# Designing a minibinder against an AbiEi antitoxin

The target is an AbiEi antitoxin from Sharpea azabuensis, a transcriptional regulator of a type IV toxin-antitoxin system, or possibly one domain of it. The site is a largely helical surface centred near the end of the chain, approached by a 94-residue binder with three helices.

Target sequence: MQELKERGLLQYKISKLVNMGKLIKLIKSYFENINYCGEESDFYYVEAYAPKGVICLLSAASYYNLTTYIPDAVDVAIPRKAKMSTIPDWPPMKVHYYTNDRHDIGVIMVKEGKNEFQICNMEKTVVDIIYYRKKISIEEMKEIMVNYLRRKERNLNRLIQYAQLMKCEKVMRQYLDVLL

Starting binder: SPEIERLEREFREKFREMREAERRANRKLDEYFAGEGGRAELLRLKKELWKANKRMQRAASKLFMEMAREAGITNPTPSDKRQFIVAPREIAAQ

Every structure and binding effect here is a computer prediction, not a measurement. Each step alters the current lead, the best design so far, and is compared with it.

## Step 1: N53G and Q57I

Q: In binder helix 2, Asn53 packs against target Ile160, and both Asn53 and Gln57 hydrogen-bond to target Gln164. What follows if they become glycine and isoleucine?

A: The variant ranks lower, with no reliable placement on the target. Losing both amides may matter, but their effects cannot be separated here.

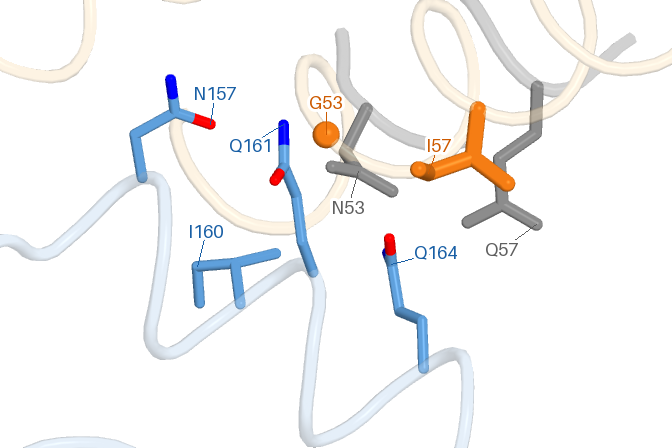
N53G and Q57I near target Ile160 and Gln164, with old side chains gray, new ones orange and target residues blue. The close-ups each come from a single predicted structure, whose polar contacts are dashed; the discussion ignores those that don't recur across predictions.

## Step 2: L49S and R89E

Q: Binder Leu49 (helix 2) rests on target Leu156 and Ile160, while Arg89 (helix 3) grazes target Gln161. How do serine and glutamate fare?

A: Predicted binding is weaker, and the pose is uncertain. Serine probably covers the hydrophobic pair poorly, though the charge reversal could contribute.

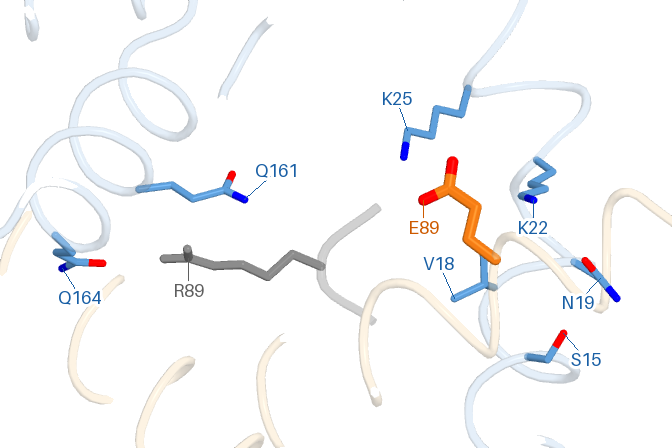
R89E, overlaid on the earlier pose, near target Lys22, Lys25 and Gln161.

## Step 3: E22L and R89S

Q: Binder Glu22 (helix 1) hydrogen-bonds to the backbone of target Leu156 and Asn157, and to the Asn157 side chain. What if it becomes leucine, while the lightly engaged Arg89 becomes serine?

A: The pair scores below the current lead and yields no trustworthy pose. Leucine's side chain cannot make those bonds, a plausible but unisolated cause.

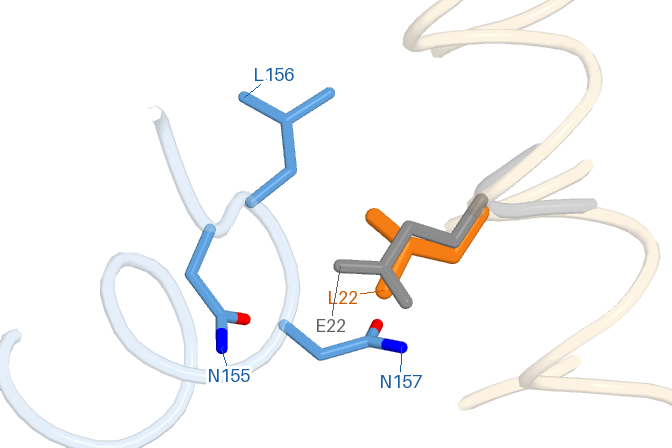
E22L, overlaid on the earlier pose, beside target Asn155, Leu156 and Asn157.

## Step 4: N53G

Q: What does glycine alone do in place of binder Asn53, which contacts target Ile160 and Gln164?

A: It ranks lower, with the binding mode unresolved. In this background, the hydrogen bond to Gln164 may help position the binder.

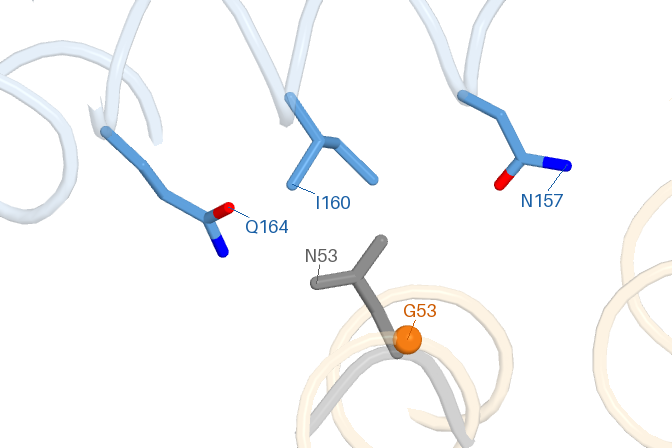
N53G, overlaid on the earlier pose, near target Asn157, Ile160 and Gln164.

## Step 5: N26D and K46M

Q: Binder Asn26 (helix 1) hydrogen-bonds to target Arg154. Lys46 (helix 2) touches target Leu176 and pairs with Asp177, but lies near the like-charged Arg173. How do aspartate and methionine compare?

A: They are predicted to improve binding, and both are carried forward. Asp26 forms a salt bridge with Arg154, and Met46 packs against target Leu156. Added attraction and relieved repulsion could each help. The pose shifts, and binder Asn53 trades its bond to target Gln164 for one to Asn157.

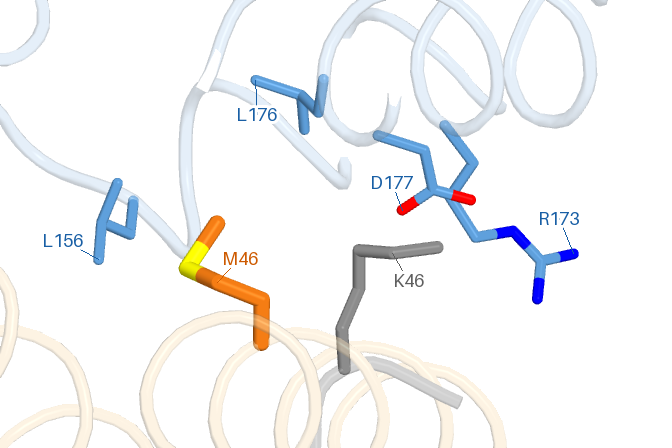
K46M with target Leu156, Arg173, Leu176 and Asp177.

## Step 6: N53G

Q: Binder Asn53 now bonds to target Asn157 and packs against Ile160. What does glycine do here?

A: Predicted binding is much stronger, and Gly53 joins the current lead. It only skims target Ile160, Gln161 and Gln164, but the binder shifts: its Trp50 gains a backbone hydrogen bond with Gln164, and its Glu22 regains one to the target's Leu156 backbone. With Asn53's bond to Gln164 already gone, removing the side chain may allow a better fit, unlike in step 4.

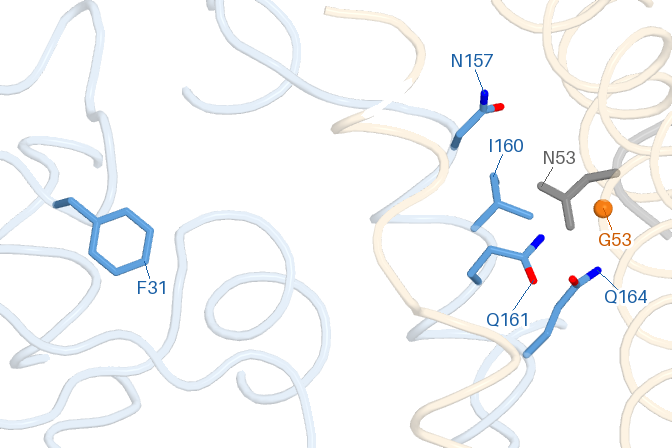
N53G near target Asn157, Ile160, Gln161 and Gln164.

## Step 7: F33Y and L42T

Q: Binder Phe33 (helix 1) lies against target Val146, Leu149 and Arg150, and Leu42 (helix 2) brushes Leu180. What comes of tyrosine and threonine?

A: The variant scores far below the current lead. Tyr33 keeps Leu149 and Arg150 but exchanges Val146 for Leu180, which Thr42 still brushes. The hydroxyl may suit this hydrophobic patch poorly, though threonine could share responsibility.

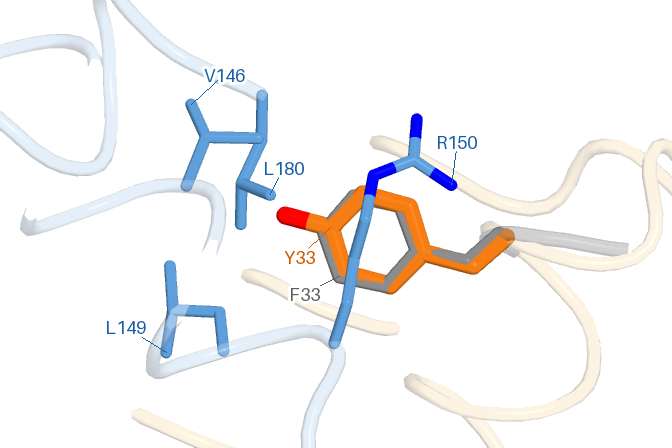
F33Y, with the old binder overlaid on the new pose, among target Val146, Leu149, Arg150 and Leu180.

## Step 8: L49D and K54Y

Q: Binder Leu49 covers target Leu156 and Ile160, while Lys54 (helix 2) contacts target Gln164 and pairs with Glu169. What if they become aspartate and tyrosine?

A: Predicted binding is far weaker, with no dependable pose. Burying a charge and giving up a salt bridge could both be costly.

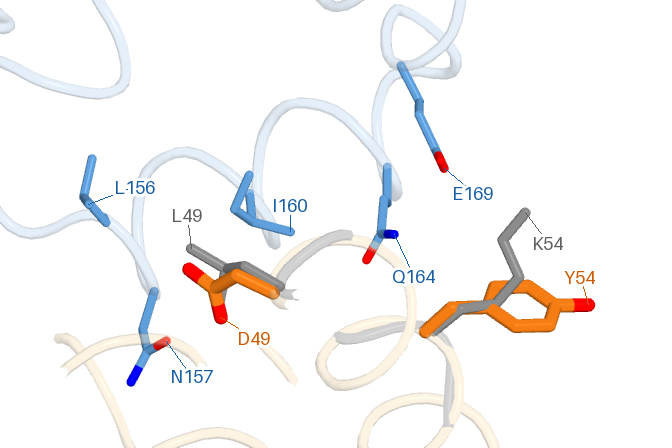
L49D and K54Y, overlaid on the earlier pose, near target Leu156, Ile160, Gln164 and Glu169.

## Step 9: D26G

Q: Binder Asp26 touches target Leu156 and holds Arg154 through a salt bridge and a backbone hydrogen bond. How does glycine fare?

A: It ranks lower. Only the backbone bond survives, suggesting that the acidic side chain contributes, although glycine may also loosen the helix.

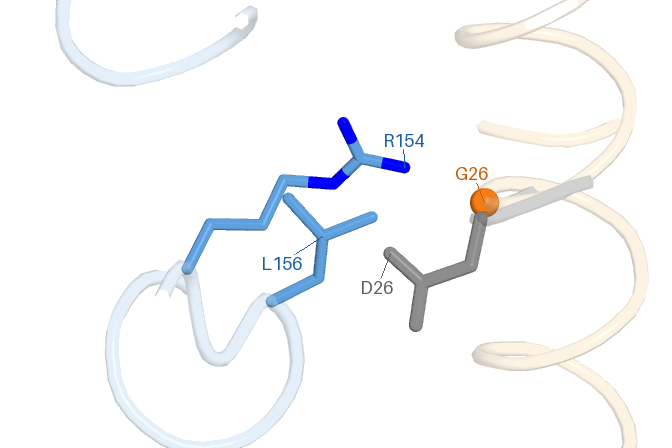
D26G beside target Arg154 and Leu156.

## Step 10: F33A

Q: What happens when binder Phe33, resting on target Val146, Leu149 and Arg150, becomes alanine?

A: The substitution is predicted to destabilize the complex greatly. Ala33 makes no lasting contact and the pose shifts, so the ring probably serves as an anchor.

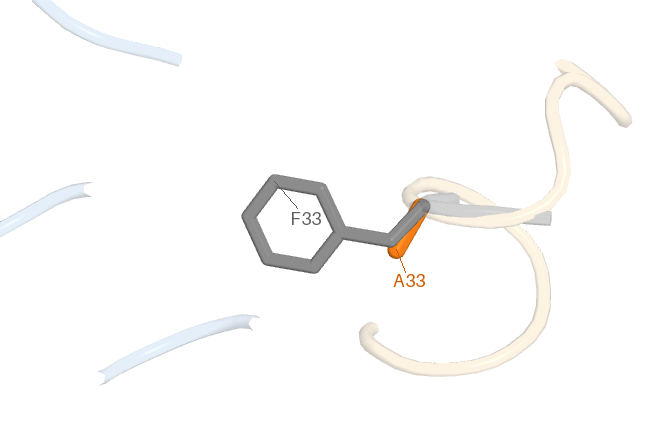
F33A, with the old binder overlaid on the new pose and no target residue near enough to draw.

## Step 11: L29A

Q: Binder Leu29 (helix 1) nestles against target Leu149 and Arg154. What is the effect of alanine?

A: The design ranks far lower and cannot be placed reliably. A methyl group is presumably too short to reach Leu149 and the aliphatic stem of Arg154.

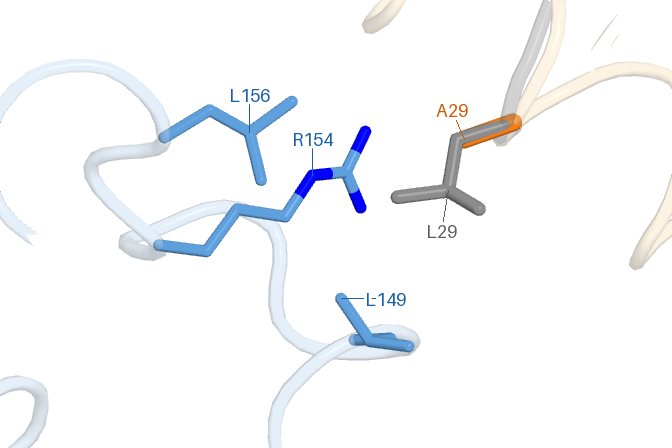
L29A, overlaid on the earlier pose, near target Leu149, Arg154 and Leu156.

## Step 12: Q57E

Q: Binder Gln57 now hydrogen-bonds to the side chain and backbone of target Gln161, and packs against it and Leu165. How does glutamate compare?

A: It is predicted to impair binding. The pose moves, leaving Glu57 just grazing target Gln164. Glutamate has a similar shape, so its charge or missing hydrogen-bond donor is the likely cause.

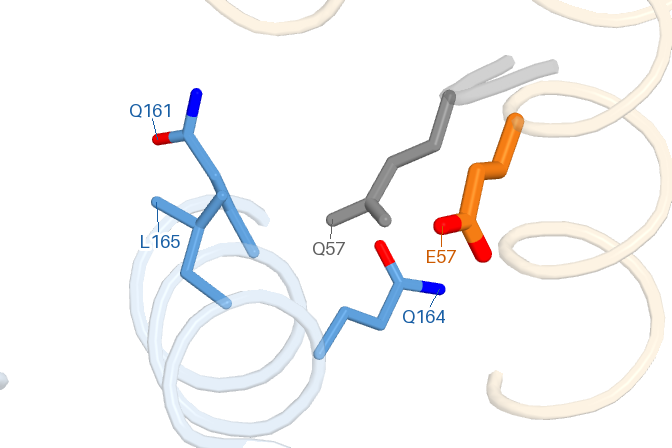
Q57E near target Gln161, Gln164 and Leu165.

## Step 13: L49V

Q: Binder Leu49 spans target Leu156 and Ile160. What does valine do there?

A: It scores far below the current lead. Val49 reaches only Ile160, and the binder shifts. Hydrophobicity alone seems insufficient without leucine's length, and valine is also less suited to a helix.

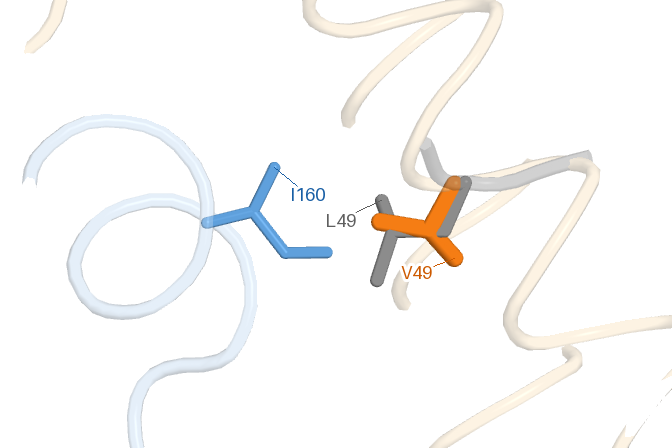
L49V, with the old binder overlaid on the new pose, beside target Ile160.

## Step 14: E22L

Q: Binder Glu22 hydrogen-bonds to target Leu156 and Asn157. How does leucine fare as a single substitution?

A: Predicted binding is much weaker. Leu22 packs against both residues in a shifted pose, but the hydrogen bonds are gone. These polar groups apparently need an acceptor more than a hydrophobic neighbour.

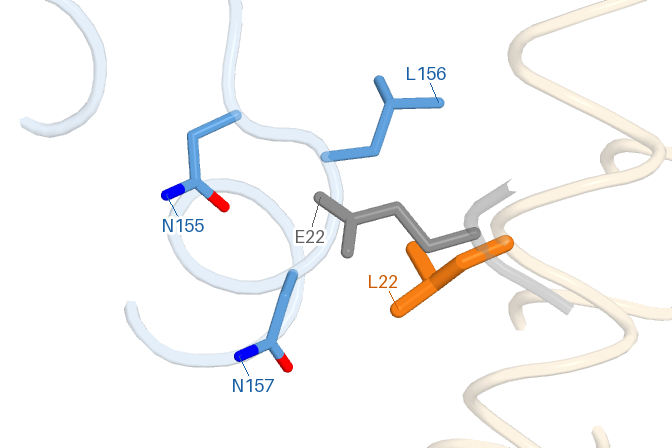
E22L beside target Asn155, Leu156 and Asn157.

## Step 15: M18Q and R39M

Q: Binder Met18 (helix 1) touches target Asn157 and Gln161. Arg39 (helix 2) rests on target Leu180 and hydrogen-bonds to its backbone and that of Asp177. What follows from glutamine and methionine?

A: The pair ranks far lower, leaving the pose in doubt. Methionine cannot replace arginine's hydrogen bonds, and glutamine may pack less well. Either could be responsible.

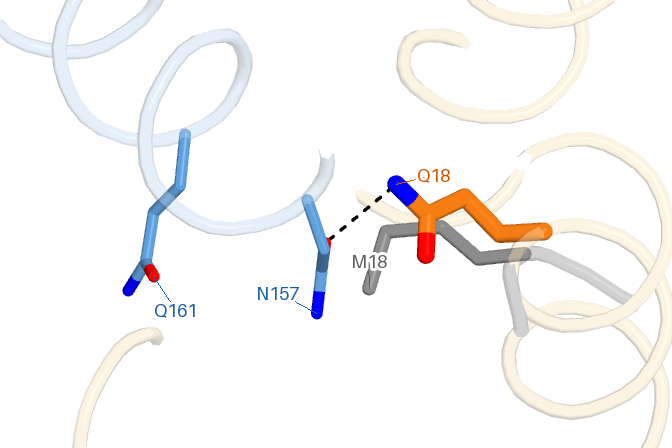
M18Q near target Asn157 and Gln161.

## Step 16: P88L

Q: Binder Pro88 (helix 3) has no persistent contact with the target. What does leucine change?

A: It is predicted to stabilize the complex and is kept. Leu88 also lacks a lasting contact, so the effect looks indirect. The pose shifts: binder Ile85 gains a backbone hydrogen bond with target Gln161, Val86 meets target Ile105, and Arg89 meets target Asn157, while binder Glu22 and Gln57 lose some bonding. Removing proline may let helix 3 settle differently.

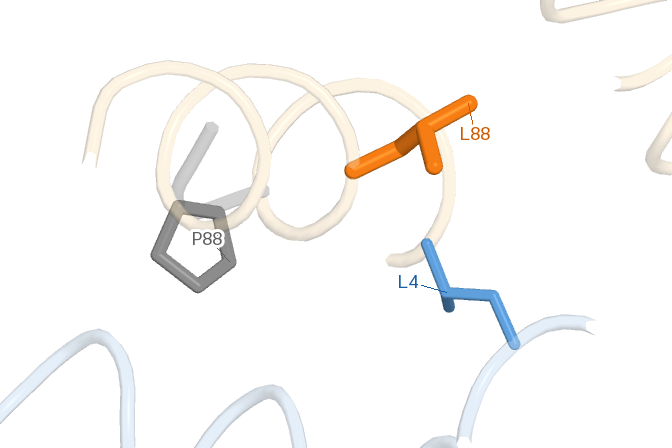
P88L, with the old binder overlaid on the new pose, near target Leu4.

## Step 17: Q83H

Q: Binder Gln83 (helix 3) lightly touches target Asp104. How does histidine compare?

A: Predicted binding is essentially unchanged, so Gln83 stays. His83 packs against target Asp104 and Ile105, but binder Ser79 and Arg82 lose their polar links to Asp104, perhaps cancelling the gain.

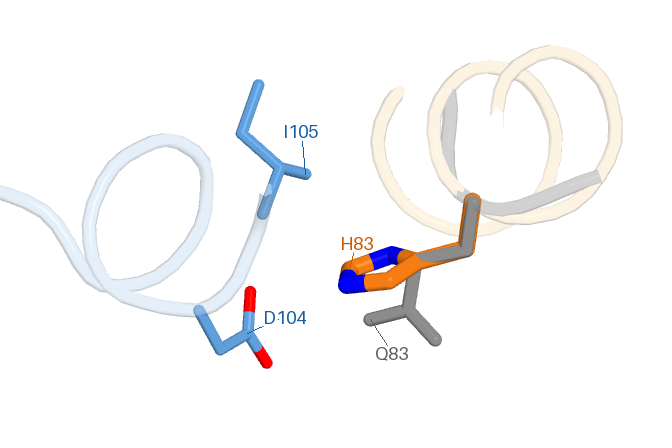
Q83H, with the old binder overlaid on the new pose, beside target Asp104 and Ile105.

## The final design

The best design, from step 16, carries N26D, K46M, N53G and P88L. It ranks far above the start, with a confidently predicted interface.

Final binder: SPEIERLEREFREKFREMREAERRADRKLDEYFAGEGGRAELLRLMKELWKAGKRMQRAASKLFMEMAREAGITNPTPSDKRQFIVALREIAAQ

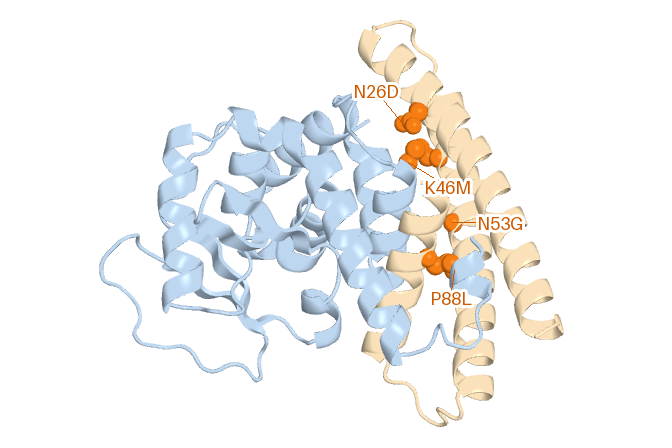
The final complex, target pale blue and binder pale orange, with substituted side chains as orange spheres.

## What this target wants from a binder

The predictions favor large hydrophobic binder residues: Phe33 on target Val146 and Leu149, Leu29 on Leu149 and Arg154, and Leu49 across Leu156 and Ile160. They also favor acidic ones, with Glu22 bonding to the target backbone at Leu156 and Asn157, and Asp26 pairing with Arg154.

Binder position 57 prefers glutamine to glutamate, and position 88 leucine to proline. Glycine at 53 is favored only with Asp26 and Met46 in place. Binder Trp50 packs broadly between target Ile160 and Arg173, Arg39 bonds to the target's end, and Lys54 pairs with target Glu169, though none is tested alone.

The predictions argue against shrinking the hydrophobic anchors, probably against making them polar, and against trading Glu22's hydrogen bonds for packing.